# Reviewing a nanobody against a PIN family toxin

A loop proline, with a phenylalanine directly after it, is the landmark of this binding site. The target is the toxin component of a toxin-antitoxin system, a PIN family protein from Caldilineaceae, and the sequence here may be just one domain of it. The binder is a nanobody (VHH).

Target sequence: MIVVLDTNVLVSALLSPFQAPARVLDLVLSGEIDAVIDDRIMAEYREVLARPKFDFDMRAVQDLLDYFEHAGVAVQATPLTIDLPDPDDCLFVEAAASAEAILVSGNLRHFPPENCHGIVVESPRAFLERWQMQNG

Starting nanobody: QVQLVETGGGLVQPGGSLRLSCTASGFTISIFHITWYRQAPGKQRELVAVIHALINATNYTDSVRGRFTISRDNTKNMVYLQMNSLKPEDTAVYYCNVLHDDSWGQGTQVTVSS

Here is the predicted structure of the unmutated complex.
Amino acid sequence: MIVVLDTNVLVSALLSPFQAPARVLDLVLSGEIDAVIDDRIMAEYREVLARPKFDFDMRAVQDLLDYFEHAGVAVQATPLTIDLPDPDDCLFVEAAASAEAILVSGNLRHFPPENCHGIVVESPRAFLERWQMQNG
Amino acid sequence: QVQLVETGGGLVQPGGSLRLSCTASGFTISIFHITWYRQAPGKQRELVAVIHALINATNYTDSVRGRFTISRDNTKNMVYLQMNSLKPEDTAVYYCNVLHDDSWGQGTQVTVSS
């Protein structure tokens, strides 16, 4: 399975280890599923993970970003005409469409299905239920 | 590929201390949430402690809070469990793992008895 991780899913996974986002991230980091990257996604991950309010260990942040660059599925996303509540979310839809990936987001109301060009957008919990059904 | 090996178990009297070690190979420990679990004979496996990926945050089950300390050394790719004030109820096989991984190592036996 191939996914695009909304940045808020990534942050939630790191802050709340017992919740669904952390399980999704562990599947990516163990190589059980693949995460889509492009330059815009990596730039957002780097910027958000460096924010002082999270107090993340910056060496560990670099280890995580190195993992995504090494093991991620790199795409050249095609621009789409997308009308989303937050235009800054368009990059995730474009990457998911390019890779035929599932977009994992905790903010499903930010991704109205009629505006997302037929990509699948799932909450972390819904994605885990799908993955468990397919992998036992 | 991902391997965790537990060491440091043994026999100790009540009130004693042990330090368990968990050595990771094949992955970078700093980017995972790492846990200690334990399983006593005839009981379900239970979570004991967790150390968060990327931050200096820890959580403990209530029965060990204040007595056990989880820590990690990212330069050695290791996680530790310092167990103080041990009680007979702490007797179990102890395992370290990535929080959501279903694969277990062999574990290390801790026995607390007089």
């Amino acid at each position: 399975m191939i996914v695009v991780l909304d940045t808020n899913v990534l942050v939630s996974a790191l802050l709340s280890p017992f919740q669904a986002p952390a399980r999704v991230l562990d599947l990516v980091l163990s190589g059980e599923i693949d995460a889509v990257i492009d330059d815009r996604i990596m730039a957002e991950y780097r910027e958000v993970l460096a924010r002082p309010k999270f107090d993340f260990d910056m060496r560990a942040v670099q280890d995580l970003l190195d993992y995504f660059e090494h093991a991620g599925v790199a795409v050249q996303a095609t621009p789409l005409t997308i009308d989303l509540p937050d235009p800054d979310d368009c990059l995730f839809v474009e990457a998911a469409a390019s890779a035929e990936a599932i977009l994992v987001s905790g903010n499903l109301r930010h991704f109205p299905p009629e505006n997302c060009h037929g990509i699948v957008v799932e909450s972390p919990r819904a994605f885990l239920e799908r993955w468990q059904m397919q992998n036992g | 590929q991902v391997q965790l090996v537990e060491t440091g178990g043994g026999l100790v009297q009540p009130g004693g201390s042990l330090r368990l070690s968990c050595t990771a190979s094949g992955f970078t420990i700093s980017i995972f949430h790492i846990t200690w679990y334990r399983q006593a004979p005839g009981k379900q496996r239970e979570l004991v402690a967790v150390i968060h990926a990327l931050i200096n945050a820890t959580n403990y089950t209530d029965s060990v809070r204040g007595r056990f300390t989880i820590s990690r050394d990212n330069t050695k790719n290791m996680v530790y469990l310092q167990m103080n004030s041990l009680k007979p109820e702490d007797t179990a096989v102890y395992y370290c793992n990535v929080l959501h991984d279903d694969s277990w190592g062999q574990g290390t036996q801790v026995t607390v008895s007089s």

Numbering runs sequentially along each chain and follows no antibody scheme. Nothing here is measured in a lab: the structures are predicted, and each outcome reflects how a model scores the predicted interface.

In the starting complex, the target's Pro17 and Phe18 lie against the binder's His33, Leu47, Val50, His52 and Leu99. The binder's CDR1 reaches a helical face carrying target Leu29, Asp63, Leu64 and Tyr67, while CDR2 extends toward target Leu14 and Phe56, and CDR3 toward target Arg23. Each round alters the best design so far and is compared with it.

## Round 1: I55N

Replacing Ile55 in CDR2 with asparagine gives a design that scores far above the starting nanobody. Both side chains pack against the target's Phe56, and the only new contact is elsewhere, between binder Ser30 and target Ala60. The contacts do not account for so large a gain. Asparagine may suit the shape of this turn, or a partly exposed position, better than a branched hydrocarbon does. I55N is carried forward.

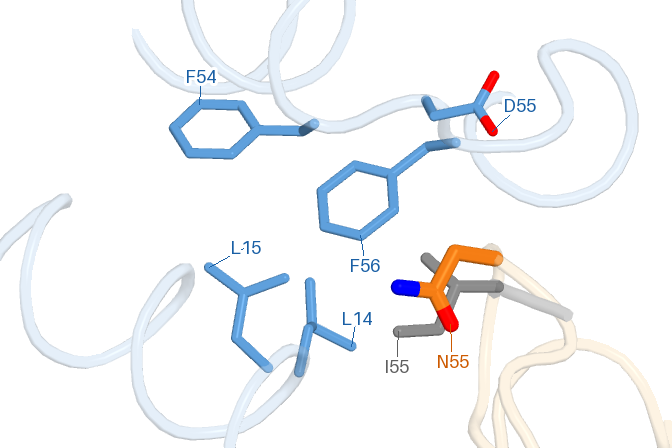
I55N beside target Leu14, Leu15, Phe54, Asp55 and Phe56, with the old side chain in gray, the new one in orange and target residues in blue. These views use one predicted model apiece and draw its polar contacts as dashes; the text counts only contacts that most of the models share.

## Round 2: A53S

With serine in place of CDR2's Ala53, the variant scores far below the best design so far. The alanine only grazes the target's Leu14, and after the substitution the model cannot place the binder reliably. Serine adds just a hydroxyl, but a polar group beside a leucine may lose its water without finding a hydrogen-bond partner. That remains an inference, since there is no dependable structure to inspect. Ala53 stays.

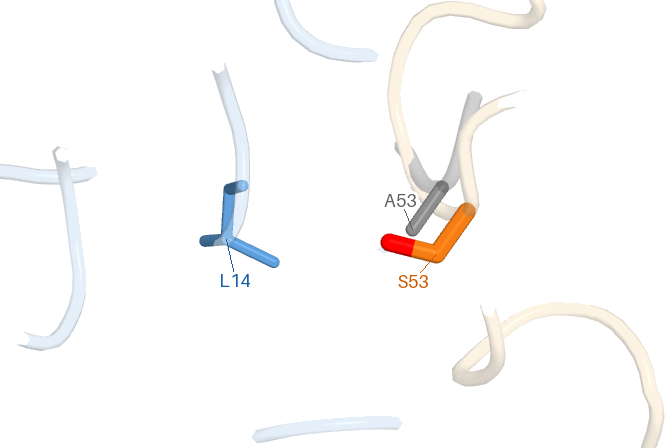
A53S shown next to the target's Leu14.

## Round 3: S30R/F32I

This pair of CDR1 substitutions also scores far below the best design so far. Beforehand, binder Ser30 hydrogen-bonds to target Asp63 and touches Ala60, while binder Phe32 rests on target Leu29. Afterward, no trustworthy arrangement of the complex emerges.

Arginine could in principle pair with Asp63, but it may be too long for a space that serine fits. Isoleucine, for its part, lacks the broad face of an aromatic ring. Either change could be responsible, and both are dropped.

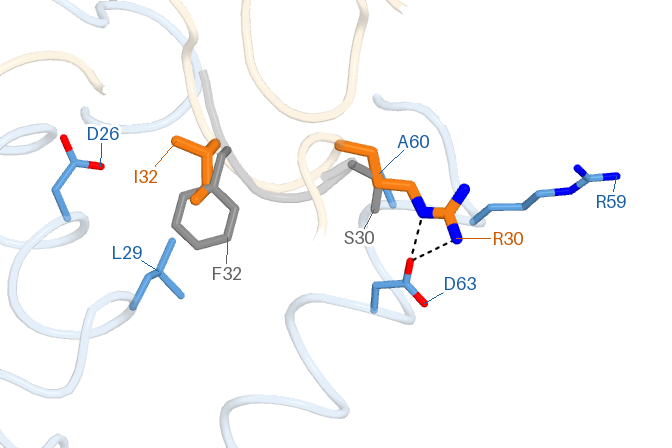
S30R/F32I with target Asp26, Leu29, Arg59, Ala60 and Asp63.

## Round 4: I34M

Methionine at CDR1 position 34, formerly isoleucine, scores above the best design so far. Neither residue makes a lasting contact with the target. The interface even sheds the contacts of binder Thr28 with target Asp63 and of binder His100 with target Asp26, so the contacts leave the improvement unexplained. This position usually points into a nanobody's core, where methionine might subtly change how CDR1 is supported. I34M joins I55N.

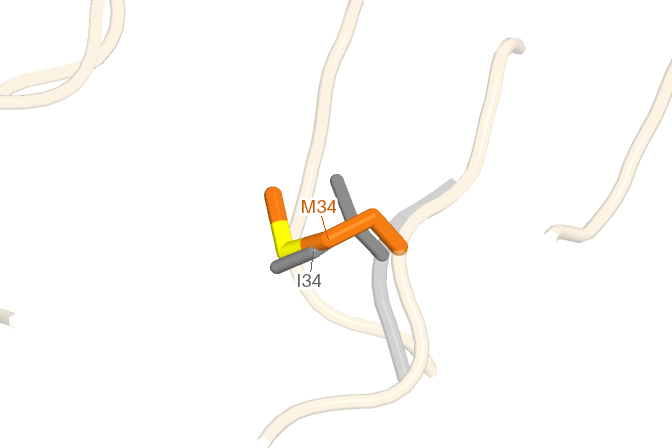
I34M, with no target residue near enough to be drawn.

## Round 5: V50A/H100D

Alanine for Val50 in CDR2, together with aspartate for His100 in CDR3, scores far below the best design so far. Ala50 still touches the target's Phe18, though with less side chain to offer. His100 had hydrogen-bonded to the backbone of target Pro17 and packed against Arg23, whereas Asp100 holds no consistent contact. Elsewhere, binder Ile31 leaves target Leu29 and binder Leu54 picks up target Leu64.

The lost contacts make position 100 the likelier cause, perhaps because aspartate cannot donate a hydrogen bond to a backbone carbonyl. Thinner packing on Phe18 may also contribute. Neither substitution is kept.

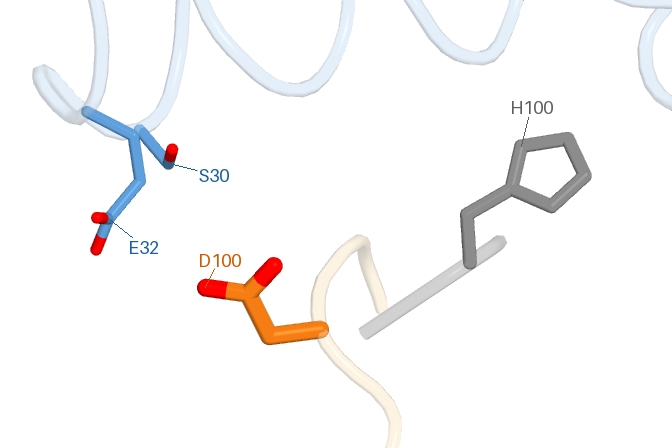
H100D, with the old binder laid onto the new pose and the target's Ser30 and Glu32 drawn.

## Round 6: H52L/H100Y

Exchanging two histidines, for leucine at CDR2 position 52 and tyrosine at CDR3 position 100, yields a design that scores above the best design so far. Leu52 keeps the histidine's contact with target Pro17 and also reaches Leu15, a good nonpolar match. Tyr100 preserves the hydrogen bond to the Pro17 backbone and the packing on Arg23, and extends onto target Ala22 and Asp26.

Both residues appear to cover more surface without giving up an existing interaction. Because they arrive together, the credit cannot be divided. Both are carried forward.

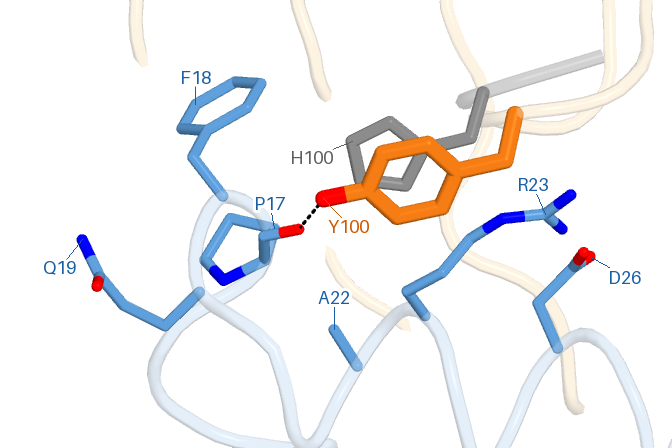
H100Y among target Pro17, Phe18, Gln19, Ala22, Arg23 and Asp26.

## Round 7: T28P

Proline in place of CDR1's Thr28 scores about level with the best design so far. By this stage the threonine merely brushes the target's Asp63, and the proline has no persistent contact. The position seems peripheral enough to tolerate both a lost hydroxyl and a stiffer backbone. With no gain, Thr28 is retained.

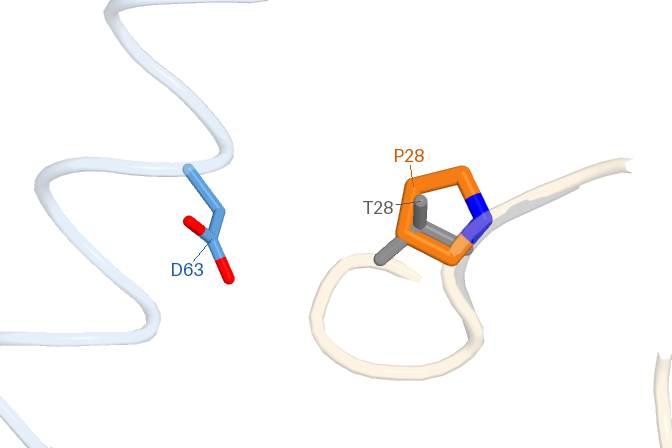
T28P near the target's Asp63.

## Round 8: L52G/N56D

Changing Leu52 to glycine and Asn56 to aspartate, both in CDR2, produces a variant that scores far below the best design so far. Glycine has no side chain, and the packing on target Leu15 and Pro17 disappears. Position 56 stays clear of the target as either residue. Binder Thr28 and Ser30 gain contacts with target Asp63 and Ala60 respectively, which evidently do not compensate.

The missing leucine is the visible loss, although this round alone cannot exclude a cost from the added negative charge. The pair is discarded.

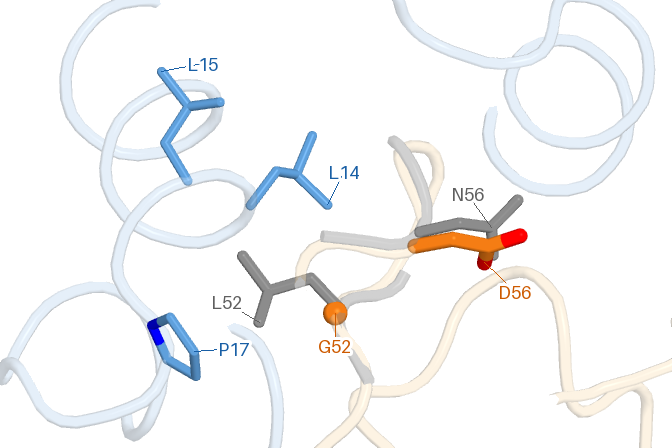
L52G/N56D with target Leu14, Leu15 and Pro17.

## Round 9: L52G

On its own, L52G scores far below the best design so far. Again the binder loses its hold on target Leu15 and Pro17 at this position. The glycine is therefore sufficient for a large drop, and the previous round says little about N56D. An unfilled space against the target loop is a likely reason, possibly compounded by a more flexible CDR2. Leu52 remains.

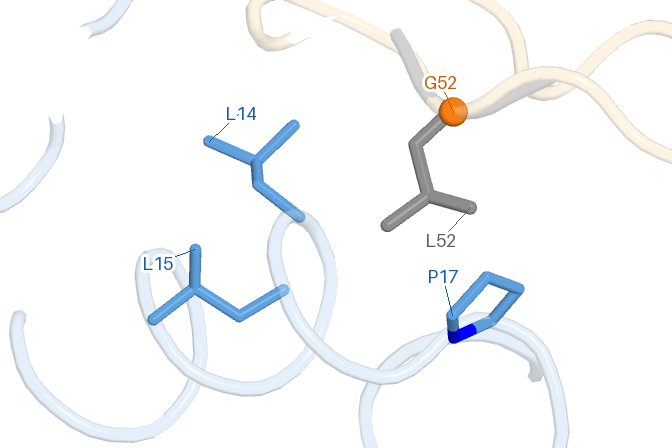
L52G beside the target's Leu14, Leu15 and Pro17.

## Round 10: L54T

Threonine at CDR2 position 54 scores far below the leucine of the best design so far. Leu54 sits in a nonpolar pocket formed by target Leu14, Phe56, Ala60 and Val61, and its backbone hydrogen-bonds to the backbone of target Asp57. With threonine, the model no longer settles on a binding orientation. A shorter, partly polar side chain probably underfills the pocket, which could loosen the backbone pairing too. Leu54 is kept.

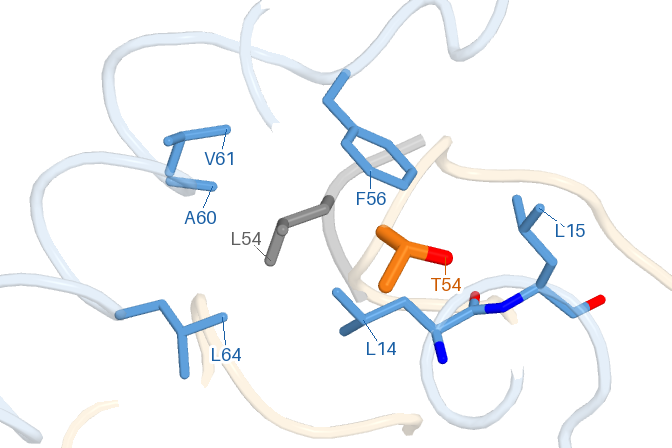
L54T, with the variant laid onto the earlier design's pose among target Leu14, Leu15, Phe56, Ala60, Val61 and Leu64.

## Round 11: H33K/L52N

Lysine for His33 in CDR1, combined with asparagine for Leu52 in CDR2, scores far below the best design so far. His33 had hydrogen-bonded to the backbone of target Ala13 and packed on Leu14 and Pro17. Lys33 still touches Pro17, but now bonds to that residue's backbone and forms a salt bridge with target Asp26. Asn52 also keeps Pro17, trading the Leu15 contact for a hydrogen bond to the backbone of target Leu14.

The surrounding interface rearranges. Binder Leu99 moves from target Pro17 toward Asp26 and Leu29, and binder Ile31 loses Leu29. Target Phe18 loses binder Leu47 and gains binder Asn59. The new polar bonds seem a poor exchange for the original packing, though neither substitution can be singled out. Both are dropped.

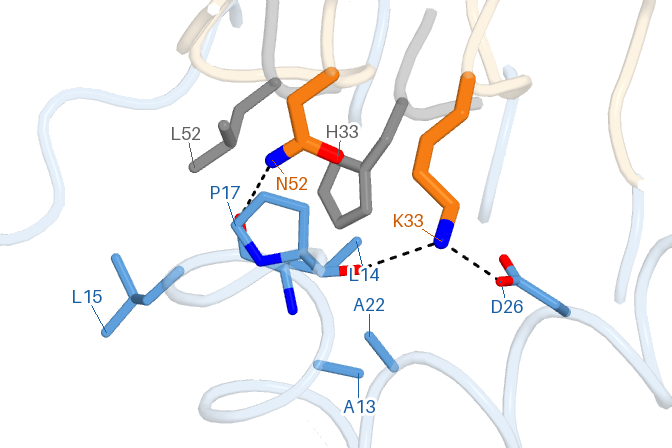
H33K/L52N with target Ala13, Leu14, Leu15, Pro17, Ala22 and Asp26.

## Round 12: L54T/Y100F

Pairing L54T in CDR2 with Y100F in CDR3 scores far below the best design so far. The predicted placement becomes unreliable, so neither the pocket contacts of position 54 nor the Pro17 hydrogen bond of position 100 can be traced. L54T had this effect by itself. Phenylalanine, which is tyrosine without its hydroxyl, does not rescue it, but its own effect is hidden. The pair is not adopted.

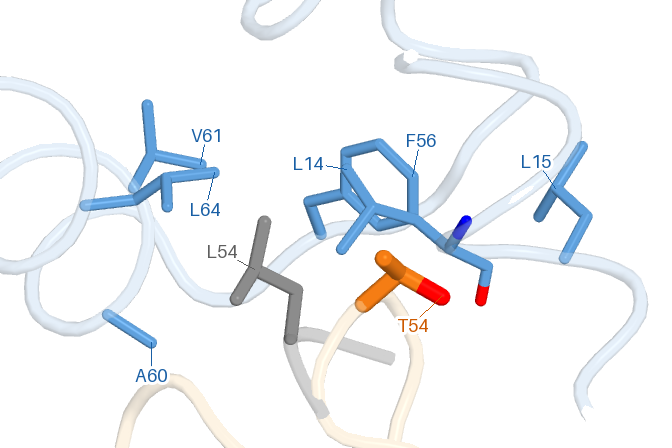
L54T, with the variant superposed on the earlier design's pose near target Leu14, Leu15, Phe56, Ala60, Val61 and Leu64.

## Round 13: I31L

The swap of CDR1's Ile31 for its isomer leucine scores far below the best design so far. Isoleucine spans target Leu29, Asp63, Leu64 and Tyr67. Leucine retains only Asp63 and Leu64, and the neighboring binder Ser30 loses its hydrogen bond to Asp63. Since size and hydrophobicity hardly change, shape is the probable explanation: isoleucine branches closer to the backbone, which seems to fit this helical face. Ile31 stays.

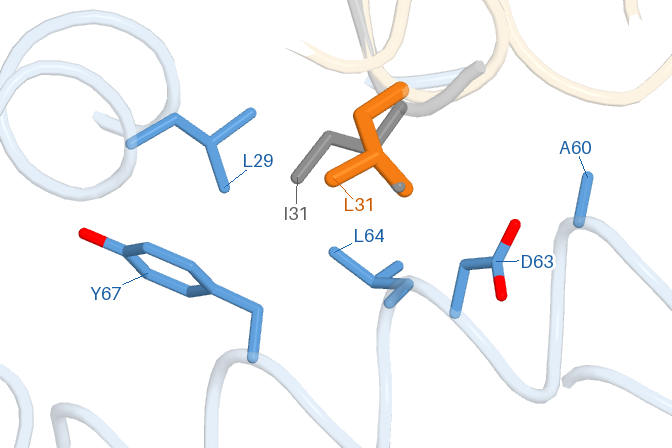
I31L against target Leu29, Ala60, Asp63, Leu64 and Tyr67.

## Round 14: Y100E

With glutamate replacing Tyr100 in CDR3, the design scores far below the best design so far. The tyrosine bonds to the backbone of target Pro17 and lies across Ala22, Arg23 and Asp26, while the glutamate variant has no credible docked structure.

Arg23 might look like an invitation for an acid, but Asp26 is also close and could repel one. Glutamate also lacks the ring and the hydrogen-bond donor that histidine and tyrosine share. This reading fits the aspartate variant of round 5 as well. Tyr100 is retained.

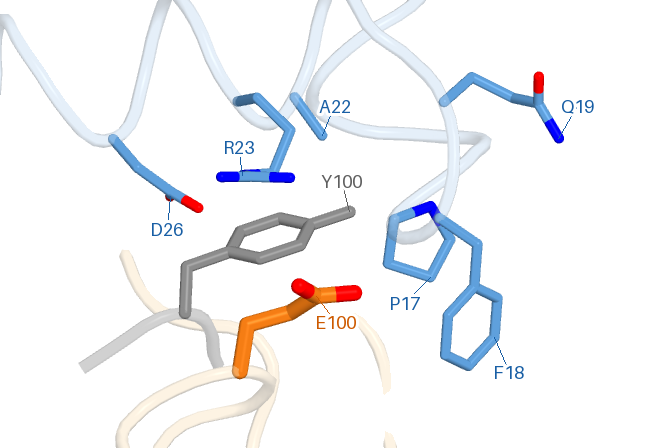
Y100E with target Pro17, Phe18, Gln19, Ala22, Arg23 and Asp26.

## Round 15: L54N/Y100F

Asparagine at CDR2 position 54 with phenylalanine at CDR3 position 100 scores far below the best design so far. The model cannot position this binder with confidence. Asparagine is near leucine in size, but would put a polar amide into the pocket lined by target Leu14, Phe56, Ala60 and Val61. That makes it a plausible cause, in keeping with L54T. Y100F could also cost the bond to the Pro17 backbone, and the two effects cannot be separated. Neither is kept.

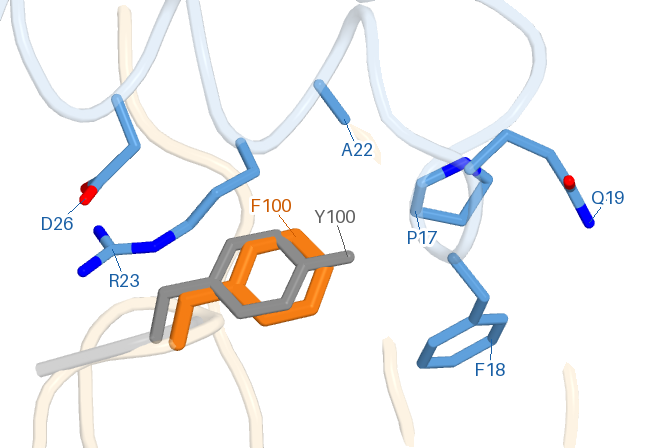
Y100F, with the variant laid onto the earlier design's pose beside target Pro17, Phe18, Gln19, Ala22, Arg23 and Asp26.

## Round 16: L52I

Isoleucine in place of CDR2's Leu52 scores far below the best design so far. It still packs on target Pro17 but misses Leu15, and added packing between binder Tyr100 and Pro17 does not make up the difference. Reaching Leu15 cannot be the whole story, because the earlier histidine also touched only Pro17. Branching next to the backbone may additionally crowd this stretch of CDR2. Leu52 stays.

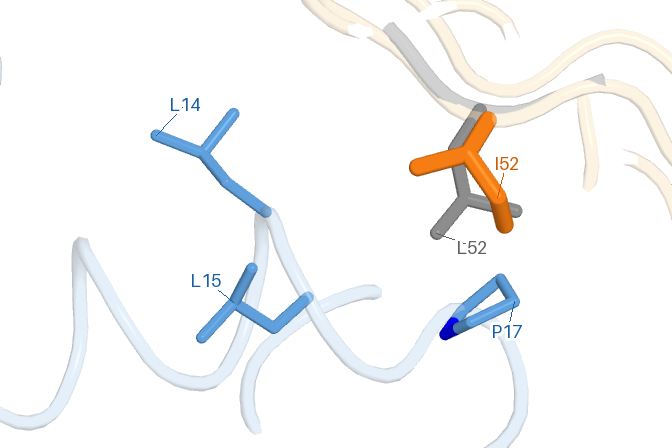
L52I next to target Leu14, Leu15 and Pro17.

## Round 17: L99G

Reducing CDR3's Leu99 to glycine gives a variant that scores far below the best design so far. The leucine packs on target Pro17 and Phe18, whereas glycine only skims Asp26. Next door, binder Tyr100 loses both its hydrogen bond to the Pro17 backbone and its contact with Ala22. New contacts from binder Thr35 to Phe18 and binder Val50 to Pro17 do not offset this. Leu99 appears both to cover the target loop and to hold Tyr100 in position, and it is kept.

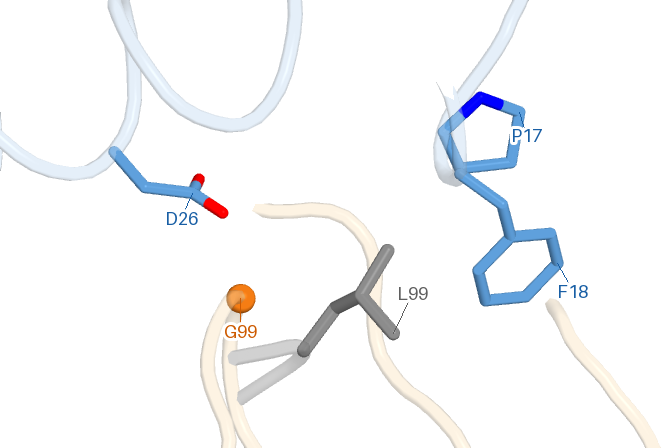
L99G with the target's Pro17, Phe18 and Asp26.

## The final design and what the target wants

The best design overall is the one from round 6, carrying I34M/H52L/I55N/H100Y. It scores far above the starting nanobody, and its interface is predicted with confidence.

Final nanobody: QVQLVETGGGLVQPGGSLRLSCTASGFTISIFHMTWYRQAPGKQRELVAVILALNNATNYTDSVRGRFTISRDNTKNMVYLQMNSLKPEDTAVYYCNVLYDDSWGQGTQVTVSS

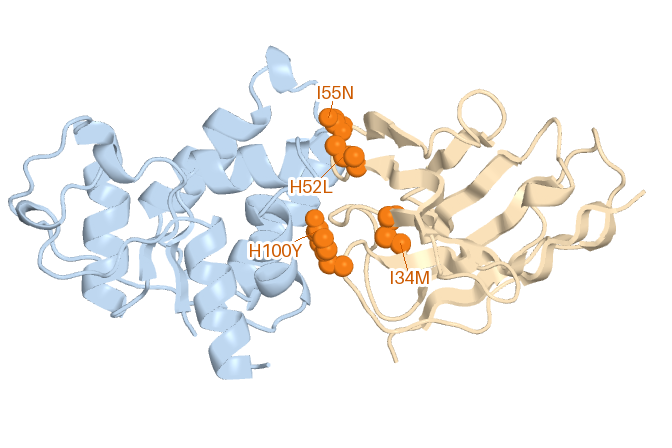
The whole final complex, with the target in pale blue, the binder in pale orange and side chains that differ from the start as orange spheres.

The predictions favor close, largely nonpolar packing around the target's Pro17 and Phe18. Binder Leu52 and Leu99 supply it, with Leu47 and Val50 on Phe18 and His33 bonding to the backbone of target Ala13. At binder position 100 they favor a ring that can donate a hydrogen bond, with tyrosine in the best design. Whether its hydroxyl is essential remains open, since Y100F never appears alone.

The pocket between target Leu14, Phe56, Ala60 and Val61 is predicted to prefer leucine at binder position 54, flanked by Ala53 and Asn55. On the helical face, the favored arrangement is binder Ile31 across target Leu29, Leu64 and Tyr67, with binder Ser30 bonding to target Asp63 and binder Phe32 on Leu29. Met34 helps without touching the target, and position 28 tolerates proline.

The predictions argue against glycine at binder positions 52 and 99, polar replacements at 53 and 54, and acids at 100. They also warn against treating leucine and isoleucine as interchangeable: position 31 prefers isoleucine and position 52 leucine. For predicted binding to this site, preserving the fit of these side chains looks more valuable than adding a salt bridge at their expense.